Substitutions in a nanobody designed against a DUF2325 protein

The target is a DUF2325 domain-containing protein from Bacillota: MSVVIIGGHDRMVCQYKQICRQHKCKVKVFTQMPSAFNKKIGTPDLVVLFTNTVSHKMVKCAVAEAKNKKIEIVRSHTSSQAALKEILEEKRR

The starting nanobody, numbered sequentially like the target, is: EVQLVESGGGLVKPGGSLRLSCAASGFAVRDYRMFWFRQAPGKEREFVSAIRPSGSLRYADSVKGRFTISRDNAKNSLYLQMNSLRAEDTAVYYCVTFIREGFILNMYWGQGTLVTVSS

Backbone model:
Amino acid sequence: MSVVIIGGHDRMVCQYKQICRQHKCKVKVFTQMPSAFNKKIGTPDLVVLFTNTVSHKMVKCAVAEAKNKKIEIVRSHTSSQAALKEILEEKRR
Amino acid sequence: EVQLVESGGGLVKPGGSLRLSCAASGFAVRDYRMFWFRQAPGKEREFVSAIRPSGSLRYADSVKGRFTISRDNAKNSLYLQMNSLRAEDTAVYYCVTFIREGFILNMYWGQGTLVTVSS
Repeated sequence: MSVVIIGGHDRMVCQYKQICRQHKCKVKVFTQMPSAFNKKIGTPDLVVLFTNTVSHKMVKCAVAEAKNKKIEIVRSHTSSQAALKEILEEKRR
Repeated sequence: EVQLVESGGGLVKPGGSLRLSCAASGFAVRDYRMFWFRQAPGKEREFVSAIRPSGSLRYADSVKGRFTISRDNAKNSLYLQMNSLRAEDTAVYYCVTFIREGFILNMYWGQGTLVTVSS
């Protein structure tokens, strides 16, 4: 499963990648809005959107892009390791 | 719209009991998988227990046999009965759920309620 994580804290990126590796997921992490975001998001199997660390504009852009590409998206206000673990468990079940 | 409000936290002696409540609004608890998580001081948040719409239950190994998750669909509430409490159970306890709104799956967390287990 390929996952794109949008948001979270920069200091947590290594932990997010480790959690995804433990769930046998390939991951890209964008803690800030990059240029050409619609192109860089690609077509992952899942988008995880941590809204507590990103602008409203970035949230709207991510949601619109996932909708246009019919990509599954999970939105969470909290960006902890526990939140990510349970999101990945929810999508496996 | 969607809200989860935990209550029932407090100070309790080791070996004591406490019952946590989570009042839900904006959705029916009977239709969604409901969770308890906790975060001890200086530690990351951890899974405690879950109940599925089917009634199927799940517990972390550290709380099995001591904690019981339940729900009251008429009161739209989730509960955690905590027995044989230990100092290591000291944490902020959170009520959590996933709600699908269109194509988006939203993860909601309550504000938390503090449980302190101390002599």

All structures and binding effects described here are predicted rather than measured.

In round 1, R33D presumably leaves the binder on par with its parent, the starting design. Arg33 in CDR1 sits near the like charge of target Arg93. Aspartate makes a salt bridge there but lies close to target Glu90, so it may trade one repulsion for another. Arg33 stays.

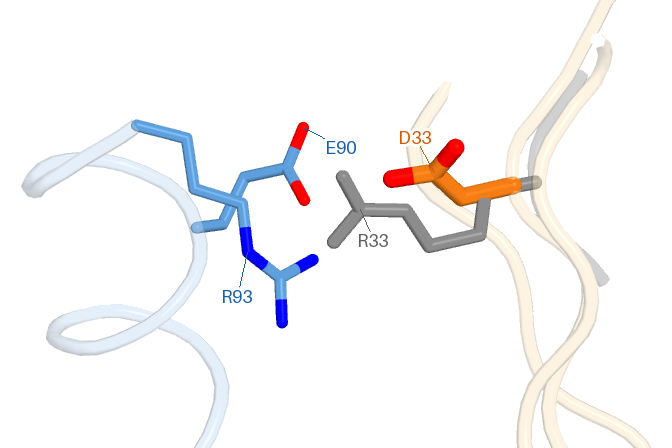
R33D near target Glu90 and Arg93, with the old side chain gray, the new one orange and target residues blue. In every panel, a dashed line is a polar contact in that particular model; the text follows the consensus of the predictions, so the two can differ.

For L105D in round 2, the predicted status is affinity retained. Like leucine, aspartate at this CDR3 position rests against target Val74 and forms backbone hydrogen bonds with target Ile73 and Arg75. Its added salt bridge to target Lys91 brings no evident benefit, and the parent stands.

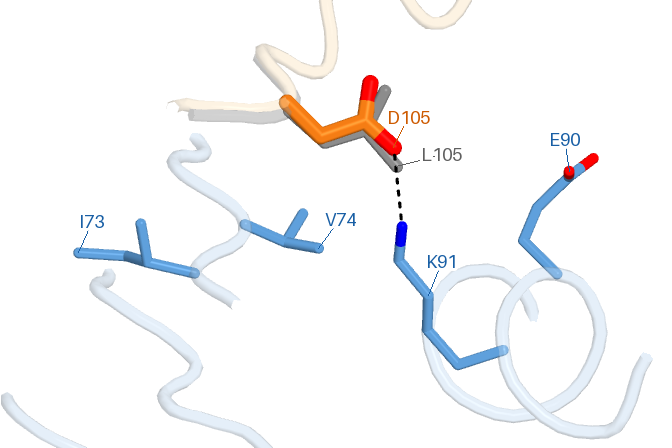
L105D beside target Ile73, Val74, Glu90 and Lys91.

Relative to the parent, R58T and F103L in round 3 weaken the modelled association. Threonine in CDR2 gives up Arg58's salt bridge with target Glu86. In CDR3, Phe103 lies against target Val63, Ala66, Lys67 and Ile73, whereas the smaller leucine touches Lys70 and bonds to the Ile73 backbone. Either loss could be responsible, and neither substitution is kept.

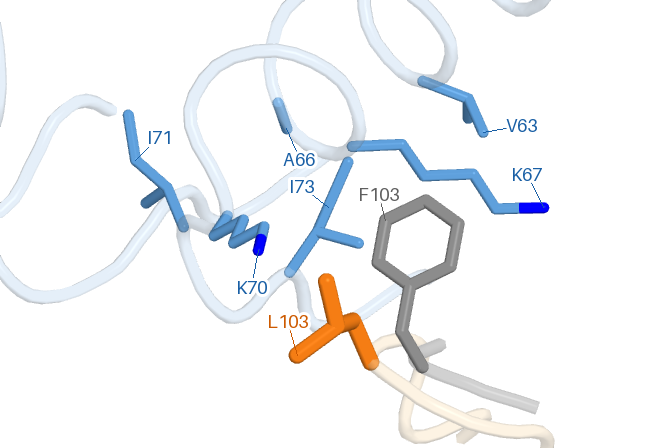
F103L among target Val63, Ala66, Lys67, Lys70 and Ile73.

Adding R100D and N106Q in round 4 is expected to make binding weaker. In the parent's CDR3, Arg100 is near the positive charge of target Lys91, while Asn106 touches and hydrogen-bonds to target Arg75. The variant cannot be placed reliably on the target, so its contacts offer no explanation. It is dropped.

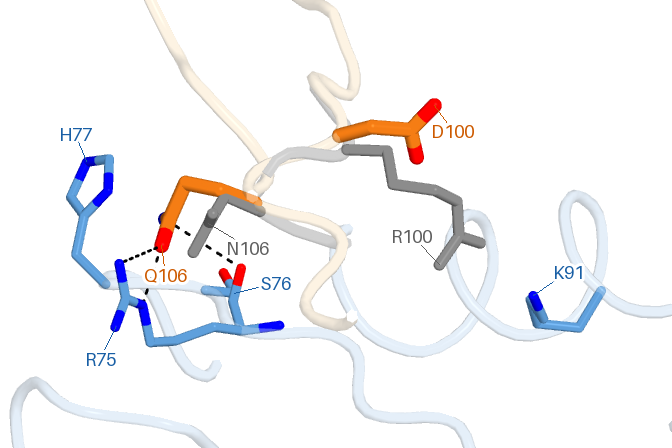
N106Q and R100D with target Arg75, Ser76, His77 and Lys91.

Round 5 introduces R100S and L105V, and the result is no real shift in computed binding. Serine removes the like charge near target Lys91. Valine keeps the backbone bonds and touches target Glu72 as well as Val74. Main-chain pairing may explain this tolerance at binder position 105. The parent is unchanged.

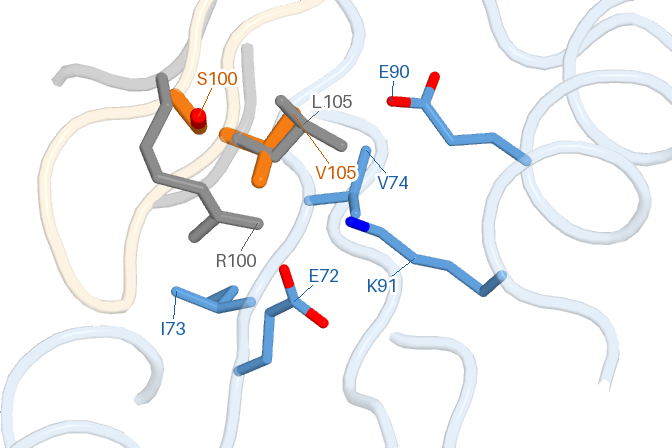
L105V and R100S with target Glu72, Ile73, Val74 and Lys91.

In predicted binding, R33Q and M107V make the round 6 design inferior to the parent. Binder Met107 pairs with the backbone of target Arg75 and nestles against Ser76, Ala83 and Ile87. A short, branched valine may not reach that surface, but the variant's placement is uncertain and Gln33 could also contribute. Both are discarded.

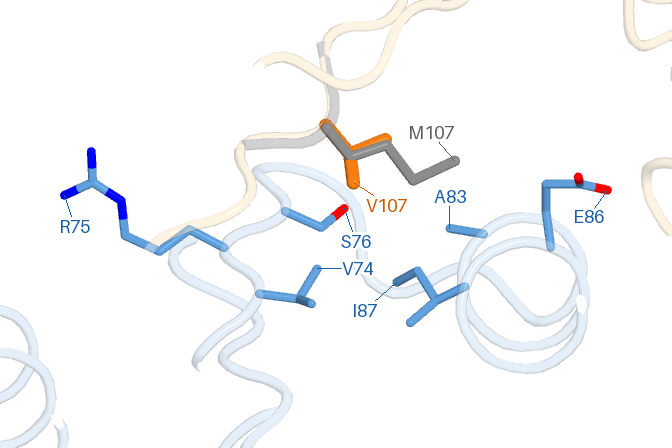
M107V near target Arg75, Ser76, Ala83 and Ile87.

With F35R in round 7, predicted affinity is greatly improved. Phe35 in CDR1 simply lies against target Glu86. Arginine preserves that contact and adds salt bridges to Glu86 and Glu90, a turn apart on a target helix. Matching this acidic patch probably explains the gain, though binder Phe103 also picks up target Lys70. This design becomes the parent.

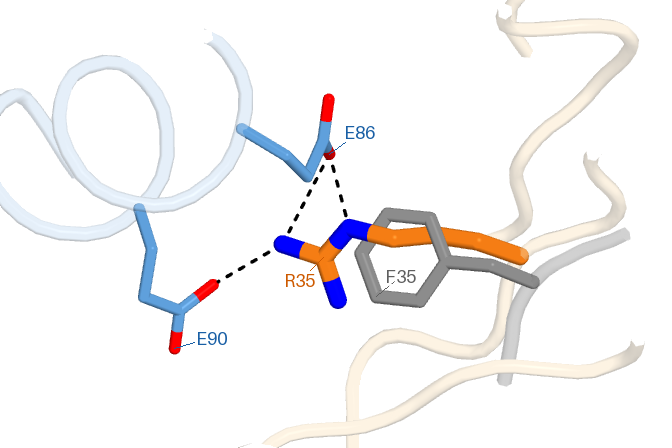
F35R with target Glu86 and Glu90.

Against that parent, L105W and N106Q in round 8 weaken the predicted association. Trp105 keeps the backbone pairing, hydrogen-bonds to target Glu72 and spreads onto Lys91, while Gln106 bonds to the backbone of target Arg75. Binder Phe103, however, loses target Ala66 and Lys67, suggesting that the larger residues shift the loop at a cost. Neither is retained.

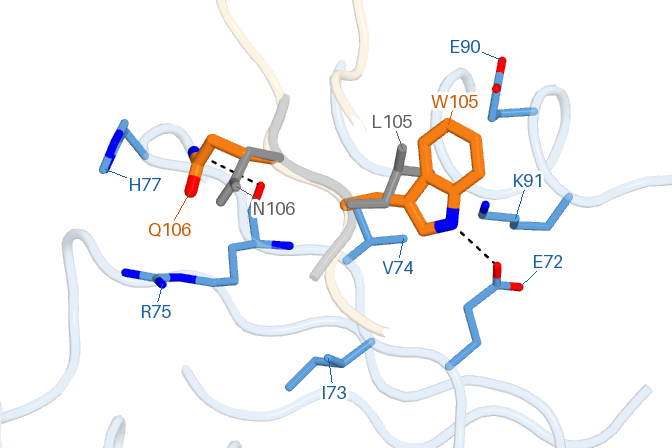
L105W and N106Q beside target Glu72, Val74, Arg75 and Lys91.

Adding R52D and L105K in round 9 is predicted to make binding tighter. Lys105 retains leucine's contacts and gains a salt bridge to target Glu90. In CDR2, Arg52 only grazes target Arg93, and aspartate has no stable contact in this model. Both plausibly improve the charge match, but their shares cannot be separated. Both carry forward.

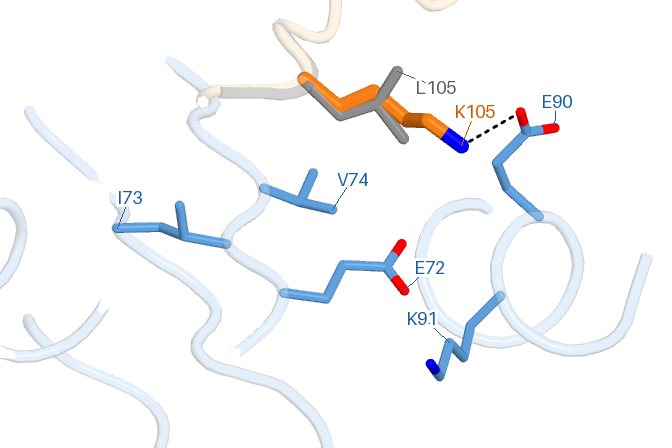
L105K beside target Glu72, Ile73, Val74 and Glu90.

Introduce R33W and K105S, as round 10 does, and computed binding declines sharply. Trp33 rests against target Arg93 as arginine does, without the like charge. Ser105 keeps the backbone bonds but loses the salt bridge to target Glu90. That loss is a plausible cause, although the bulky tryptophan may matter too. The parent stays.

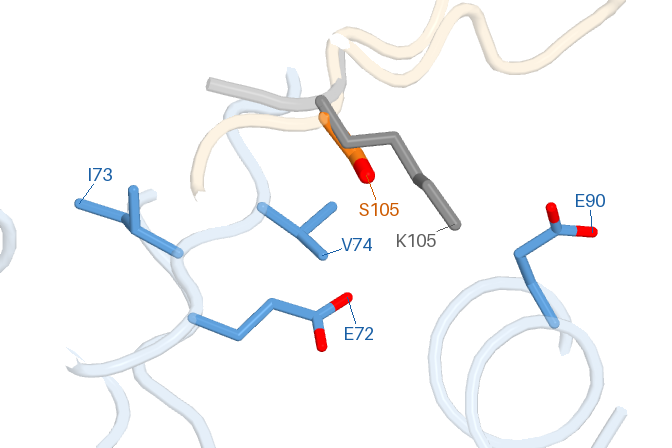
K105S with target Glu72, Ile73, Val74 and Glu90.

In modelled binding, Y32H and R58K make the round 11 design superior to the parent. Neither tyrosine nor histidine at CDR1 position 32 steadily touches the target. Binder Arg58, by now without its salt bridge, sits near target Arg93, whereas lysine just brushes target Glu89. Less repulsion is possible, but the contacts explain little. Both substitutions join the parent.

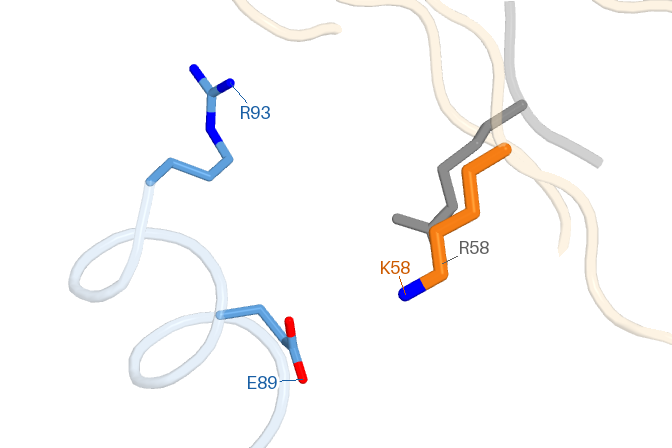
R58K near target Glu89 and Arg93.

For R35F and E101D in round 12, predicted affinity is greatly diminished. Phe35 still touches target Glu86 but cannot form salt bridges to it or Glu90. A bridge that the parent now makes from binder Asp52 to target Arg93 also disappears. CDR3 position 101 has no lasting target contact with either side chain, leaving its role unclear. The pair is rejected.

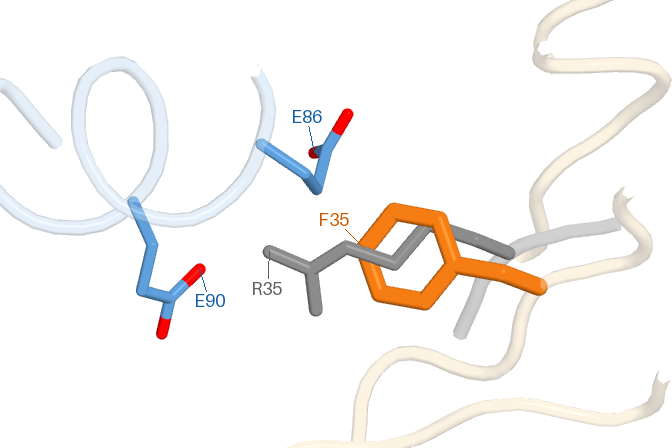
R35F beside target Glu86 and Glu90.

Compared with the parent, F98W in round 13 greatly weakens the computed association. At this CDR3 position, both rings contact target Val74, Glu86, Ile87 and Glu90, and tryptophan adds a hydrogen bond to Glu86. Binder Arg45 gains a salt bridge to that glutamate, but binder Arg33, Arg35 and Phe37 lose packing against target Arg93, Glu86 and Ala82, respectively. The larger ring seems to unsettle its neighbours, and Phe98 stays.

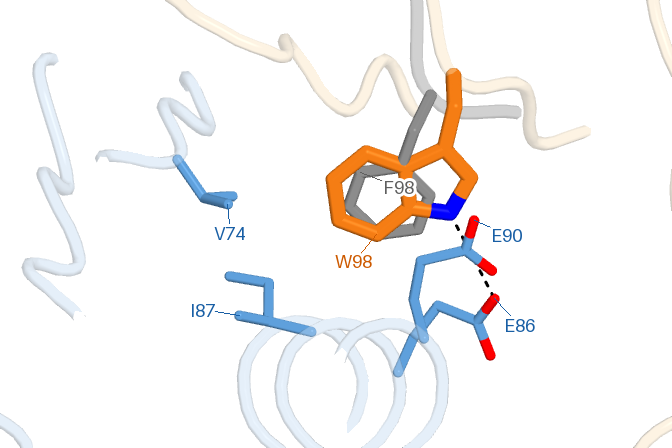
F98W among target Val74, Glu86, Ile87 and Glu90.

Adding R35M and F98H in round 14 is expected to loosen binding. Methionine touches target Glu86 without arginine's salt bridges, and binder Asp52 loses its bridge too. His98 hydrogen-bonds to target Glu86 but no longer reaches Val74. Lost charge pairing and reduced nonpolar contact may both count, and neither substitution is kept.

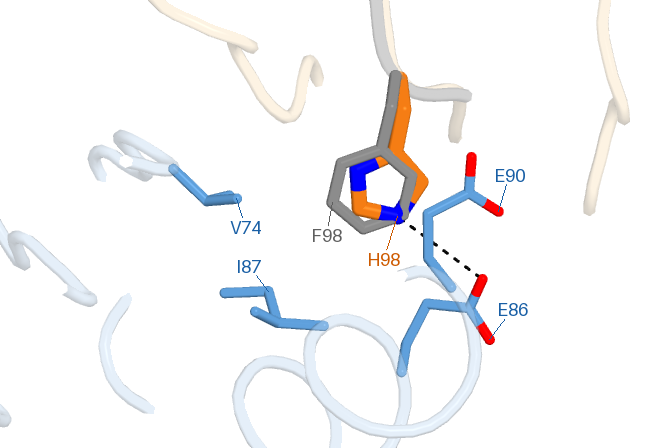
F98H with target Val74, Glu86, Ile87 and Glu90.

Round 15 introduces R35F alone, and what follows is a decline in predicted binding. Contact with target Glu86 survives, but the salt bridges to Glu86 and Glu90 vanish, as does the one from binder Asp52 to target Arg93. This isolated reversal supports the inference that charge is what makes Arg35 valuable. Arginine remains.

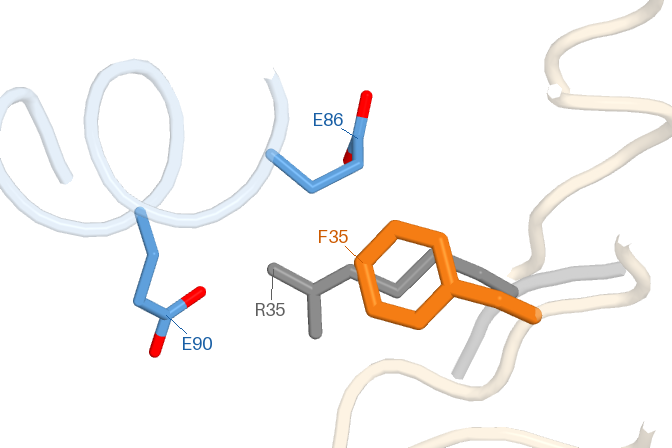
R35F near target Glu86 and Glu90.

In round 16, F98R makes the binder far inferior to the parent in predicted binding. The variant has no dependable modelled position on the target. Despite the nearby glutamates, arginine probably cannot replace the ring's nonpolar contact with target Val74 and Ile87. It is set aside.

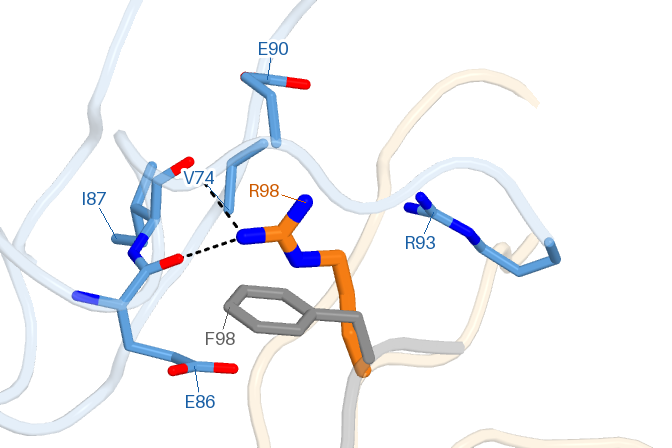
F98R among target Val74, Glu86, Ile87, Glu90 and Arg93.

With D52G and F98A in round 17, computed affinity is much reduced. Glycine forfeits the salt bridge to target Arg93, and alanine keeps only target Glu90 among the ring's partners. Binder Lys105 also loses its bridge to Glu90, and Met107 its contact with target Ala83. An unfilled space may loosen the interface, though the two effects are not separated. Neither is adopted.

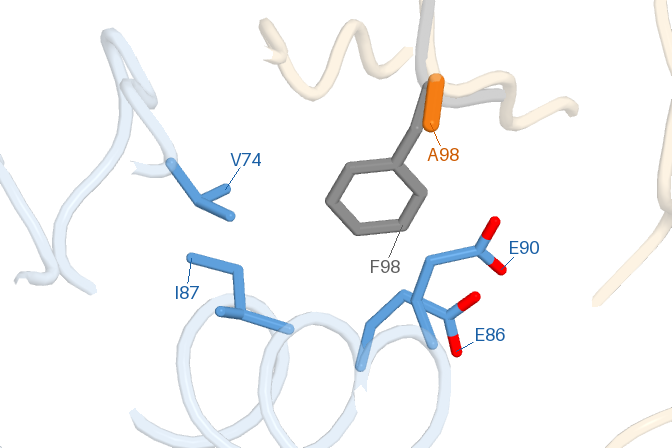
F98A with target Val74, Glu86, Ile87 and Glu90.

The best design comes from round 11, carries Y32H, F35R, R52D, R58K and L105K, and is predicted to bind far better than the start: EVQLVESGGGLVKPGGSLRLSCAASGFAVRDHRMRWFRQAPGKEREFVSAIDPSGSLKYADSVKGRFTISRDNAKNSLYLQMNSLRAEDTAVYYCVTFIREGFIKNMYWGQGTLVTVSS

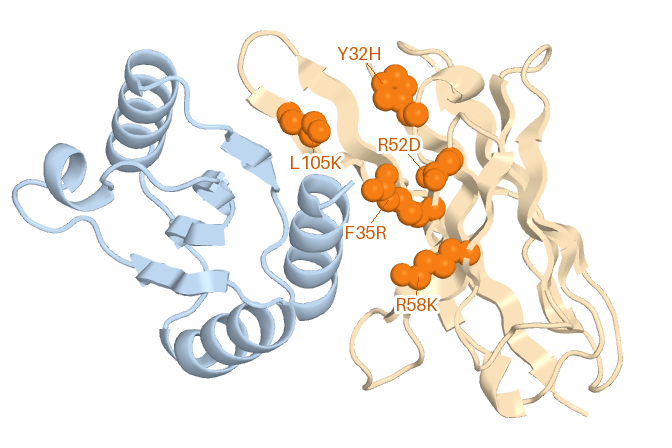
The final complex, with the target pale blue, the binder pale orange and side chains that differ from the start as orange spheres.

The predictions favor a binder that pairs its CDR3 backbone with the target strand at Ile73 and Arg75, through binder positions 105 and 107, and presents positive charge to target Glu86 and Glu90. Binder Arg35 has the clearest support. Lys105, which bridges to target Glu72 and Glu90 in the final model, and Asp52, opposite target Arg93, fit the same charge matching, but were never tested singly. Nor were His32 and Lys58.

The models also favor phenylalanine at binder position 98, where every larger, smaller or charged replacement tried belongs to a poorer design. Binder Phe103 and Met107 supply nonpolar contact with the target helices, and Asn106 hydrogen-bonds to target Arg75. These look worth keeping, although the evidence comes from paired substitutions. The predictions argue against removing the charge at position 35, changing the ring at 98, or accepting extra bulk that gains a hydrogen bond while neighbouring packing is lost.